Mutating an antibody Fv against a MerR family regulator

The target is a MerR family transcriptional regulator from Gammaproteobacteria.

Target sequence: MSEQRPPIEAIDVEEPEALTLYQVCSILELRTEVVCEWVAEGVVQPSGKRLGEWRFAPGQIVRARRARRLQRDLELNTESLPLVLDLLGELEQLRARLRLFEKRFLE

Starting Fv, with heavy (HC) and light (LC) chains each numbered sequentially: VH: EVQLQQSGAELVRPGASVKLSCTASGFTLTDHLIHWVKQRPEQGLEWIGRIIPLNGKTRYAPKFQDKATITADTSSNTAYLQLSSLTSEDTAVYYCTRMLTDYGPKEDYWGQGTTLTVSS VL: DIQMTQTTSSLSASLGDRVTISCRASQDISDELNWYQQKPDGTVKLLIYYASNLYSGVPSRFSGSGSGTDYSLTISNLEQEDIATYFCQQDDNYPFTFGGGTKLEIK

Predicted structure:
């Protein structure tokens, strides 16, 4: 009799795309101290308690990419990034709702 | 009706300086970044740098760091590219552009280009 | 600096053909890749942004694909107005850099 485990390996596509700090720094071309500052200021939020245990979910990677662009293009200080990112997210969500409404009722 | 209108062709001598202009209409310059791009037939397109017109902060490609100066005059809604110590290598078409970003309006505009000829 | 390479400098095709223009980055640019069209009169227009998004007003016969370091622009059903030079451009990091261009001619 074989016991069927939940197919953890088969579903890792949904979740195991979480990246380590090293991987985030590598793919975003960021220095470790930048990402650490971002975590401290709430720009991104990994799981895990210690620097070596940090794991960044895909949504946090998307958020990190936007933060990088904002700092590069607008030269925002790090303390401003969480507010700006949150406002942009709300704006996108509201625009998406409006487009669905326009498609249904206005054309 | 959004336009970036660039100044006319320039013929200048080696060693001189030149200041090219790029006037925005249909939008407020300080709401966006303005980039400058150089085009030579054999060298293709080269990004020179960009300005944040709101505060005047600039970034340059390393090869243009000592050649180009980008400024903006918010009262005239105009960005400028100044090129110094001109040589024949500076003969090119220069474009100003408002490039699309993922955090702003999904809009991209280029000026018509300004031809600069450096000839003795 | 990120080097962008378009190995084909010139391409000749017939009306109605499907053509593909390739672009390679010297490092992973995470889909931060744009395609520009420059008409013979010097007019420059954005076609594709973020590797695969069609810019507003661009005909649907244009499409972009690729990821990582390898990207492509495809023009299906080639038309006379498509005579132009096509450039890829990365906006992953400053300095922004362009490919050498691919000149498309209709035979």
């Amino acid at each position: 009799m074989s016991e069927q485990r939940p197919p953890i390996e088969a579903i890792d596509v949904e979740e195991p795309e979480a990246l380590t700090l090293y991987q985030v720094c590598s793919i975003l071309e960021l220095r470790t101290e930048v990402v650490c500052e971002w975590v401290a200021e709430g720009v991104v939020q990994p799981s895990g308690k210690r620097l070596g245990e940090w794991r960044f979910a895909p949504g946090q990677i998307v958020r990190a990419r936007r933060a990088r662009r904002l700092q590069r293009d607008l030269e925002l200080n790090t303390e401003s990034l969480p507010l700006v990112l949150d406002l942009l997210g709300e704006l996108e969500q509201l625009r998406a709702r409006l487009r669905l409404f326009e498609k249904r009722f206005l054309e | 009706e959004v336009q970036l209108q660039q100044s006319g062709a320039e013929l200048v001598r080696p060693g001189a300086s030149v200041k090219l202009s790029c006037t925005a209409s249909g939008f407020t310059l300080t709401d966006h970044l303005i980039h400058w791009v150089k085009q030579r037939p054999e060298q293709g397109l080269e990004w020179i740098g960009r300005i944040i017109p709101l505060n005047g902060k600039t970034r340059y490609a390393p090869k243009f760091q000592d050649k180009a100066t980008i400024t903006a005059d918010t009262s005239s809604n105009t960005a400028y590219l100044q090129l110094s110590s001109l040589t024949s290598e500076d003969t090119a078409v220069y474009y100003c552009t408002r490039m699309l970003t993922d955090y702003g309006p999904k809009e991209d505009y280029w000026g018509q280009g300004t031809t600069l000829t450096v000839s003795s | 600096d990120i080097q962008m390479t378009q190995t084909t400098s010139s391409l000749s095709a017939s009306l109605g053909d499907r053509v593909t223009i390739s672009c390679r980055a010297s490092q992973d640019i995470s889909d931060e890749l744009n395609w520009y069209q420059q008409k013979p009169d010097g007019t420059v227009k954005l076609l594709i942004y973020y590797a695969s998004n069609l810019y507003s007003g661009v005909p649907s016969r244009f499409s972009g694909s690729g990821s990582g370091t390898d990207y492509s622009l495809t023009i299906s059903n080639l038309e006379q107005e498509d005579i132009a030079t096509y450039f890829c451009q990365q906006d992953d990091n400053y300095p922004f850099t362009f490919g050498g261009g691919t000149k498309l001619e209709i035979k």

Every binding verdict here is a prediction from a modeled interface, so structures and outcomes alike are computed rather than measured.

The first candidate combines HC T58S, HC Y103F and LC Y50F. HC Y103, in CDR-H3, lies against target L70 and D73 and hydrogen-bonds to D73, while the other two residues have no lasting contact. Relative to the starting Fv, the trio is predicted to benefit binding, and it becomes the parent. HC F103 gives up the hydrogen bond and nestles among target L70, L74 and L88, while HC S58 only grazes target E75 and LC F50 makes no steady contact. A leucine patch plausibly suits a ring without a hydroxyl, but no single mutation can take the credit.

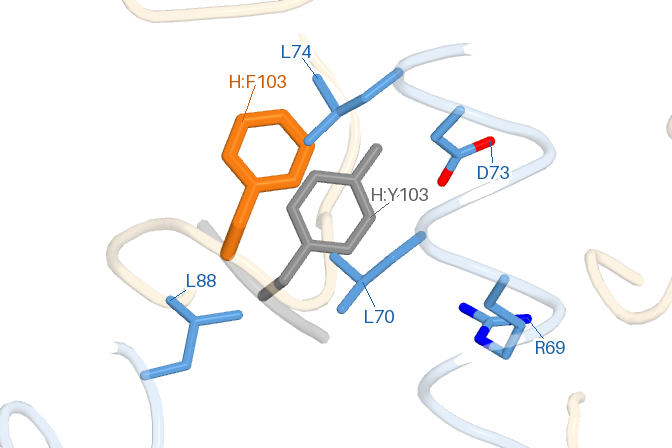
HC Y103F beside target L70, D73, L74 and L88, with the old side chain in gray, the new one in orange and target residues in blue. These views use one predicted model apiece and draw its polar contacts as dashes; the text counts only contacts that most of the models share.

HC D102V replaces a CDR-H3 aspartate that forms a salt bridge with target R69 and a backbone hydrogen bond with R66, near the like-charged D73. Predicted affinity slips, and the parent stays. Valine keeps the backbone bond and touches R69 and L70, but the salt bridge is gone. That charge pair is probably worth more than relief from D73.

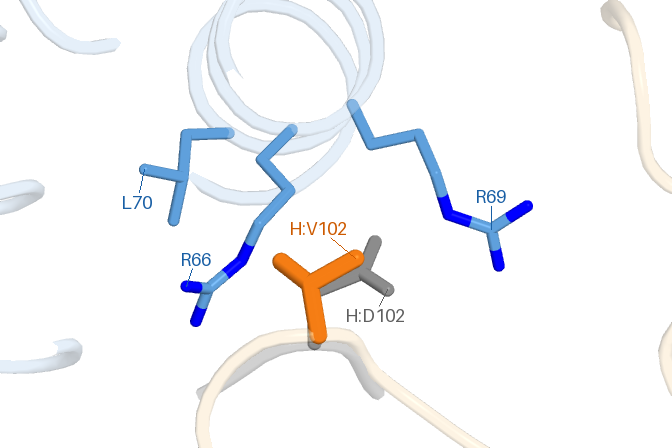
HC D102V with target R66, R69 and L70.

HC K106P alters a CDR-H3 residue that has no regular contact with the target. The modeled hold is essentially unchanged, and the mutation is set aside. Proline makes no contact either, and the loop seems to tolerate its rigidity.

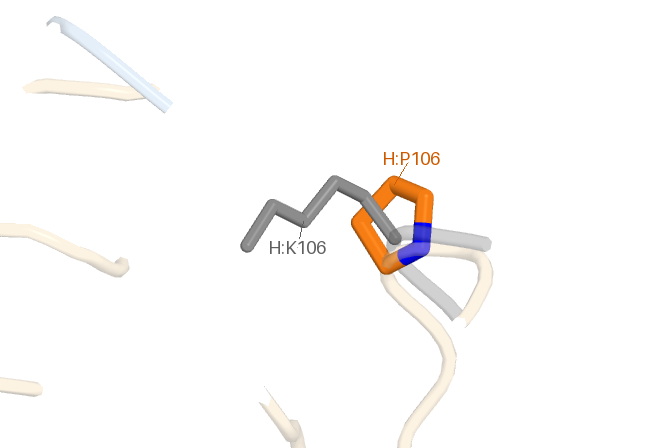
HC K106P, with no target residue near enough to draw.

HC K57R changes a CDR-H2 lysine that rests against E75, in a target loop. This candidate outperforms the parent in the prediction and replaces it. Arginine keeps the contact and adds a salt bridge to E75. The charge is the same, so the gain likely comes from the longer reach and broader hydrogen-bonding head of arginine.

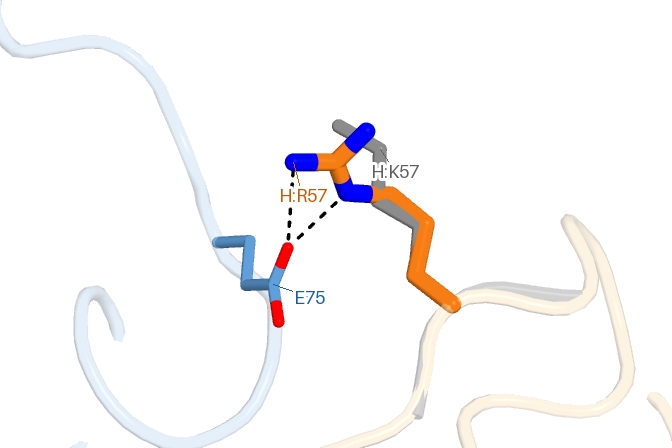
HC K57R with target E75.

HC P105Y puts a large ring at a CDR-H3 position that does not engage the target. The Fv is expected to bind about as readily as before, so proline stays. Tyrosine does reach target R95, but this contact outside the main site appears to add little.

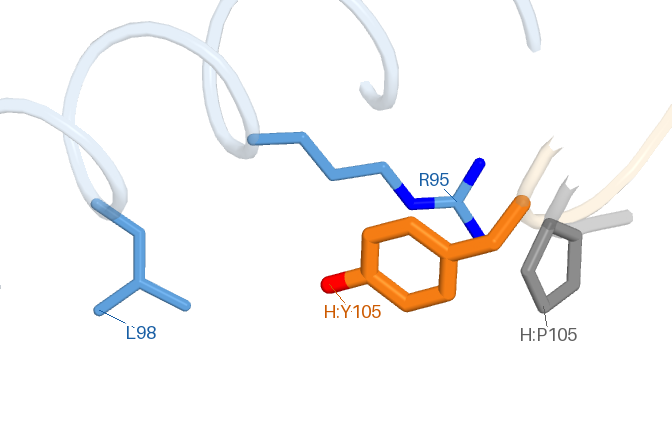
HC P105Y with target R95 and L98.

LC D92F removes a CDR-L3 aspartate that forms a salt bridge with target R68 but also sits near the like-charged E29. Its backbone hydrogen-bonds to R68 and R72. The mutation is predicted to favor binding and is carried forward as the new parent. Phenylalanine retains the backbone bonds and lies against target L28, E29 and R68, while LC S30 and E32 gain contacts with target R65. Covering this surface and removing the repulsion from E29 probably outweigh the lost salt bridge.

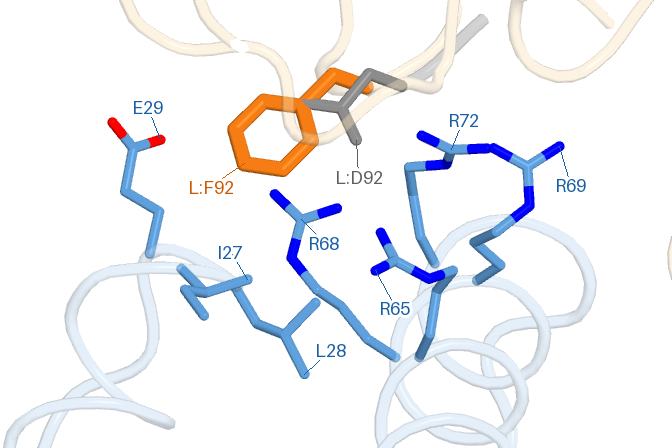
LC D92F with target L28, E29, R65, R68 and R72.

HC D102R reverses the charge of the aspartate that pairs with target R69 and by now also leans on R66 and L70. Computed affinity falls sharply, and the candidate is dropped. The new arginine sits against the like-charged R69, with neither the salt bridge nor the backbone bond to R66. The series suggests that this position needs its negative charge: neutral valine costs something, and positive arginine costs much more.

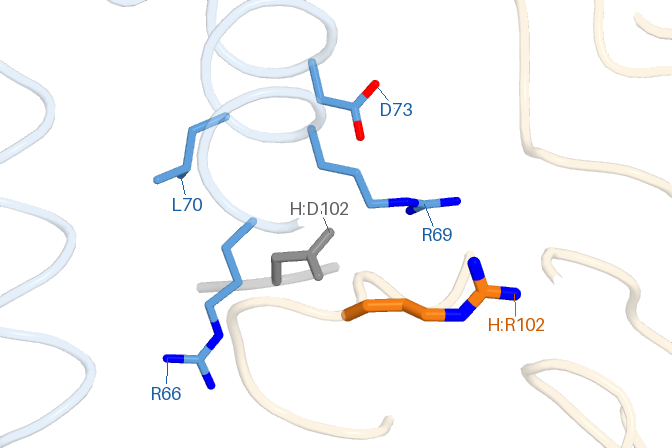
HC D102R with target R66, R69, L70 and D73.

HC R59H swaps a CDR-H2 arginine that only brushes target R72 and E75. The predicted grip stays about the same, and the parent is kept. Histidine makes no lasting contact, so the glancing ones it replaces probably contribute little.

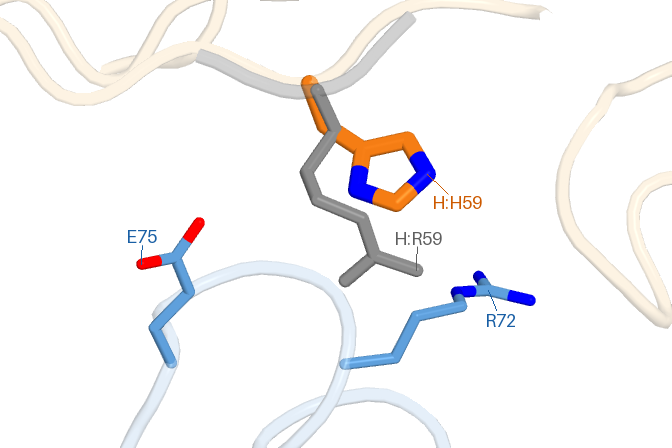
HC R59H with target R72 and E75.

LC D31Y changes a CDR-L1 aspartate with no steady partner on the target. In the model this candidate performs like the parent, and it is not adopted. Tyrosine finds no partner either, which likely explains why the extra bulk brings nothing.

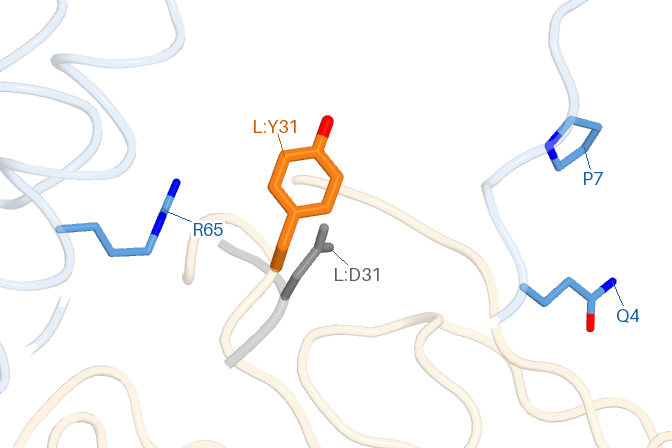
LC D31Y with target Q4, P7 and R65.

LC N93S shortens a CDR-L3 residue that hydrogen-bonds to target E29 and R68. The Fv is predicted to bind much as before, and asparagine stays. Serine loses those bonds and only skims R68 and R72. They may be worth little because water can satisfy such polar groups about as well.

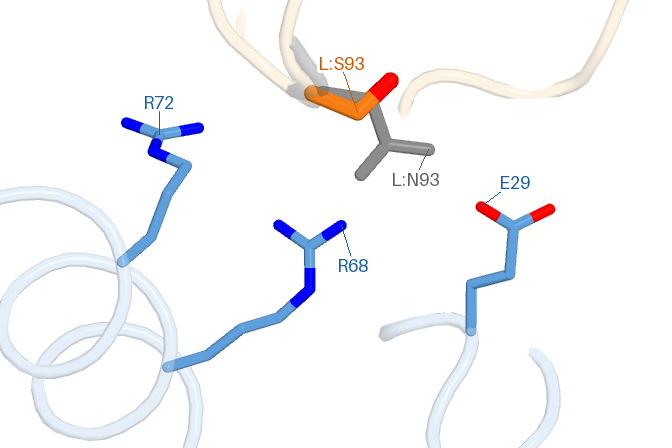
LC N93S with target E29, R68 and R72.

LC F50W enlarges a CDR-L2 ring that, in the current parent, rests on target R65. The mutation is predicted to be detrimental to binding and is discarded. Tryptophan lies against R69 instead of R65. The bigger ring may fit less well between these arginines, though the contacts do not settle the cause.

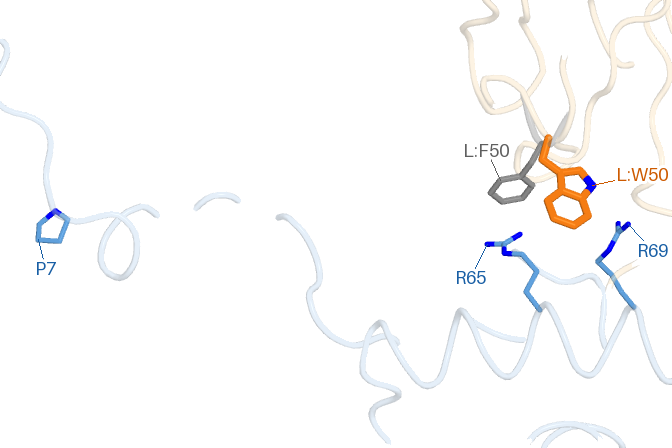
LC F50W with target P7, R65 and R69.

Another candidate combines HC F103Y, LC S30F and LC N93S. In the parent, HC F103 sits on the target's leucine patch, LC S30 in CDR-L1 hydrogen-bonds to target R65, and LC N93 bonds to target E29 and R68. Predicted affinity drops steeply, so the parent remains. HC Y103 regains its bond to target D73 while still touching the leucines, and HC D102 loses its packing against target R66 and L70. LC F30 meets target I27 and R65 but keeps only the backbone bond to R65, while LC S93 this time preserves the bonds to E29 and R68. Since N93S alone is neutral, suspicion falls on the other two mutations or on the combination, without singling out either.

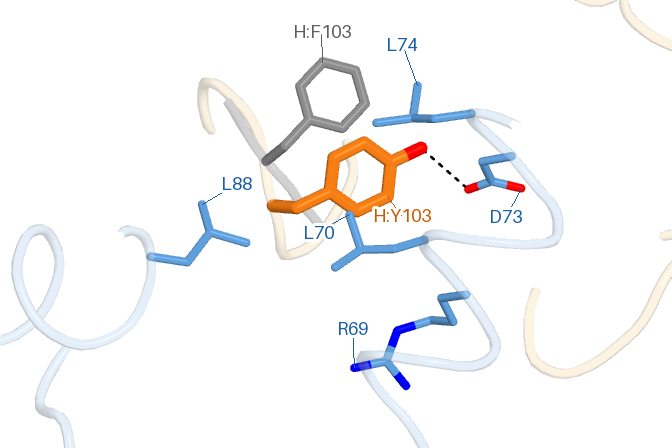
HC F103Y with target R69, L70, D73, L74 and L88.

HC L33R introduces a charge where a CDR-H1 leucine lies against target D73. The modeled hold loosens greatly, and leucine is retained. Arginine hydrogen-bonds to the D73 backbone without forming a salt bridge, and HC I52 loses its contact with target L74. A long, charged side chain probably crowds a spot better filled by a compact nonpolar one.

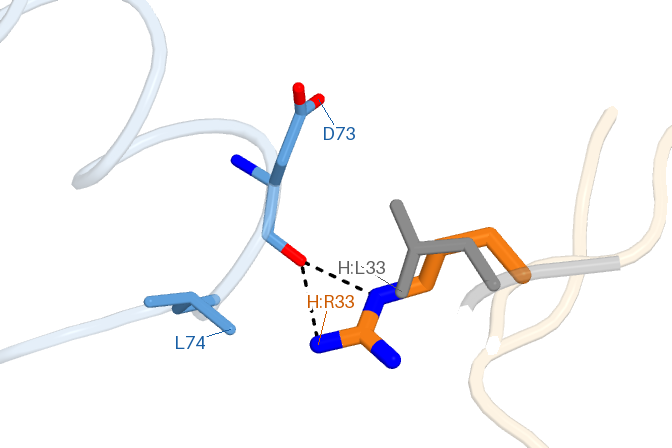
HC L33R with target D73 and L74.

LC Y94Q replaces a CDR-L3 tyrosine that lies along target R72 and hydrogen-bonds to D73. The candidate is computed to perform on a par with the parent and is not kept. Glutamine still contacts R72 but loses the D73 bond, while HC R59 settles against target E75. The lost bond seems dispensable, or is offset by that new contact.

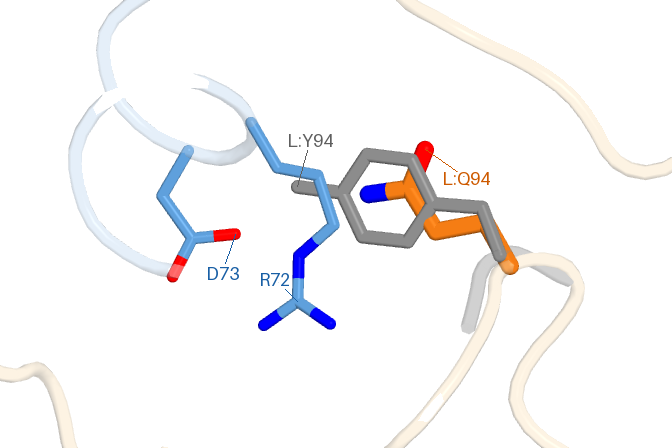
LC Y94Q with target R72 and D73.

HC I52K, R57N and R59K change CDR-H2 together. In the parent, I52 touches target L74 and E75, R57 forms a salt bridge with E75, and R59 is marginal. The Fv is now predicted to bind far less readily, and the parent stands. HC K52 bonds to the L74 backbone and takes over the salt bridge to E75, N57 hydrogen-bonds to E75, and K59 has no stable contact. The new polar links apparently cannot replace the lost packing and the arginine, although the blame cannot be divided among the mutations.

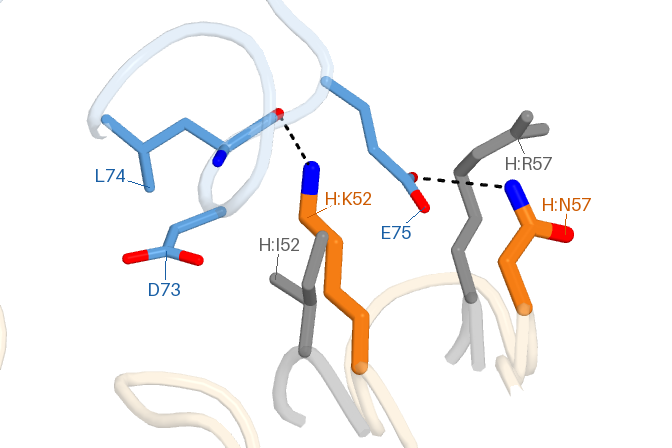
HC I52K and R57N with target D73, L74 and E75.

The best design overall carries HC K57R, T58S and Y103F with LC Y50F and D92F. It is predicted to bind far better than the starting Fv, with a confidently modeled interface.

Its sequence: VH: EVQLQQSGAELVRPGASVKLSCTASGFTLTDHLIHWVKQRPEQGLEWIGRIIPLNGRSRYAPKFQDKATITADTSSNTAYLQLSSLTSEDTAVYYCTRMLTDFGPKEDYWGQGTTLTVSS VL: DIQMTQTTSSLSASLGDRVTISCRASQDISDELNWYQQKPDGTVKLLIYFASNLYSGVPSRFSGSGSGTDYSLTISNLEQEDIATYFCQQDFNYPFTFGGGTKLEIK

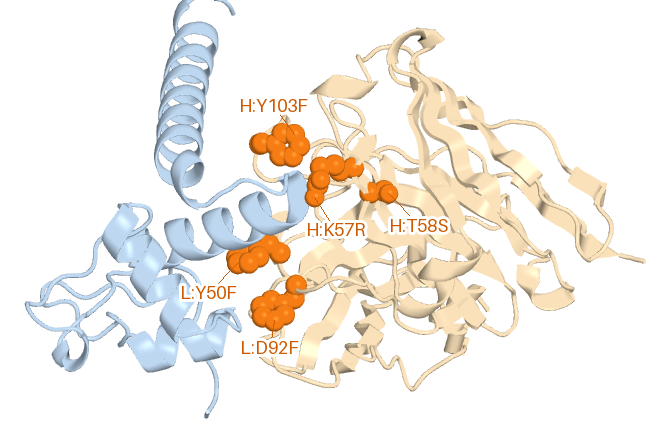
The final complex, with the target in pale blue, the Fv in pale orange and side chains that differ from the start as orange spheres.

On this target, the predictions favor a binder that matches the charges along the helical stretch from R65 to L74 and the adjoining loop, and covers the nonpolar surface nearby. They favor aspartate at HC 102 for target R69, arginine at HC 57 for target E75, and phenylalanine at LC 92 against target L28, E29 and R68. Phenylalanine at HC 103 on the leucine patch, isoleucine at HC 52 and serine at LC 30 belong to the best design, though none is tested alone. HC R50, LC E32, LC D91 and LC F96 hold target R65, R69, R72 and E75 between them and are never varied.

The predictions disfavor removing or reversing the charge at HC 102, replacing leucine with arginine at HC 33, and enlarging LC 50 to tryptophan. The single mutations tried at HC 59, 105 and 106 and at LC 31, 93 and 94 make little predicted difference, even where they add a contact or remove a hydrogen bond.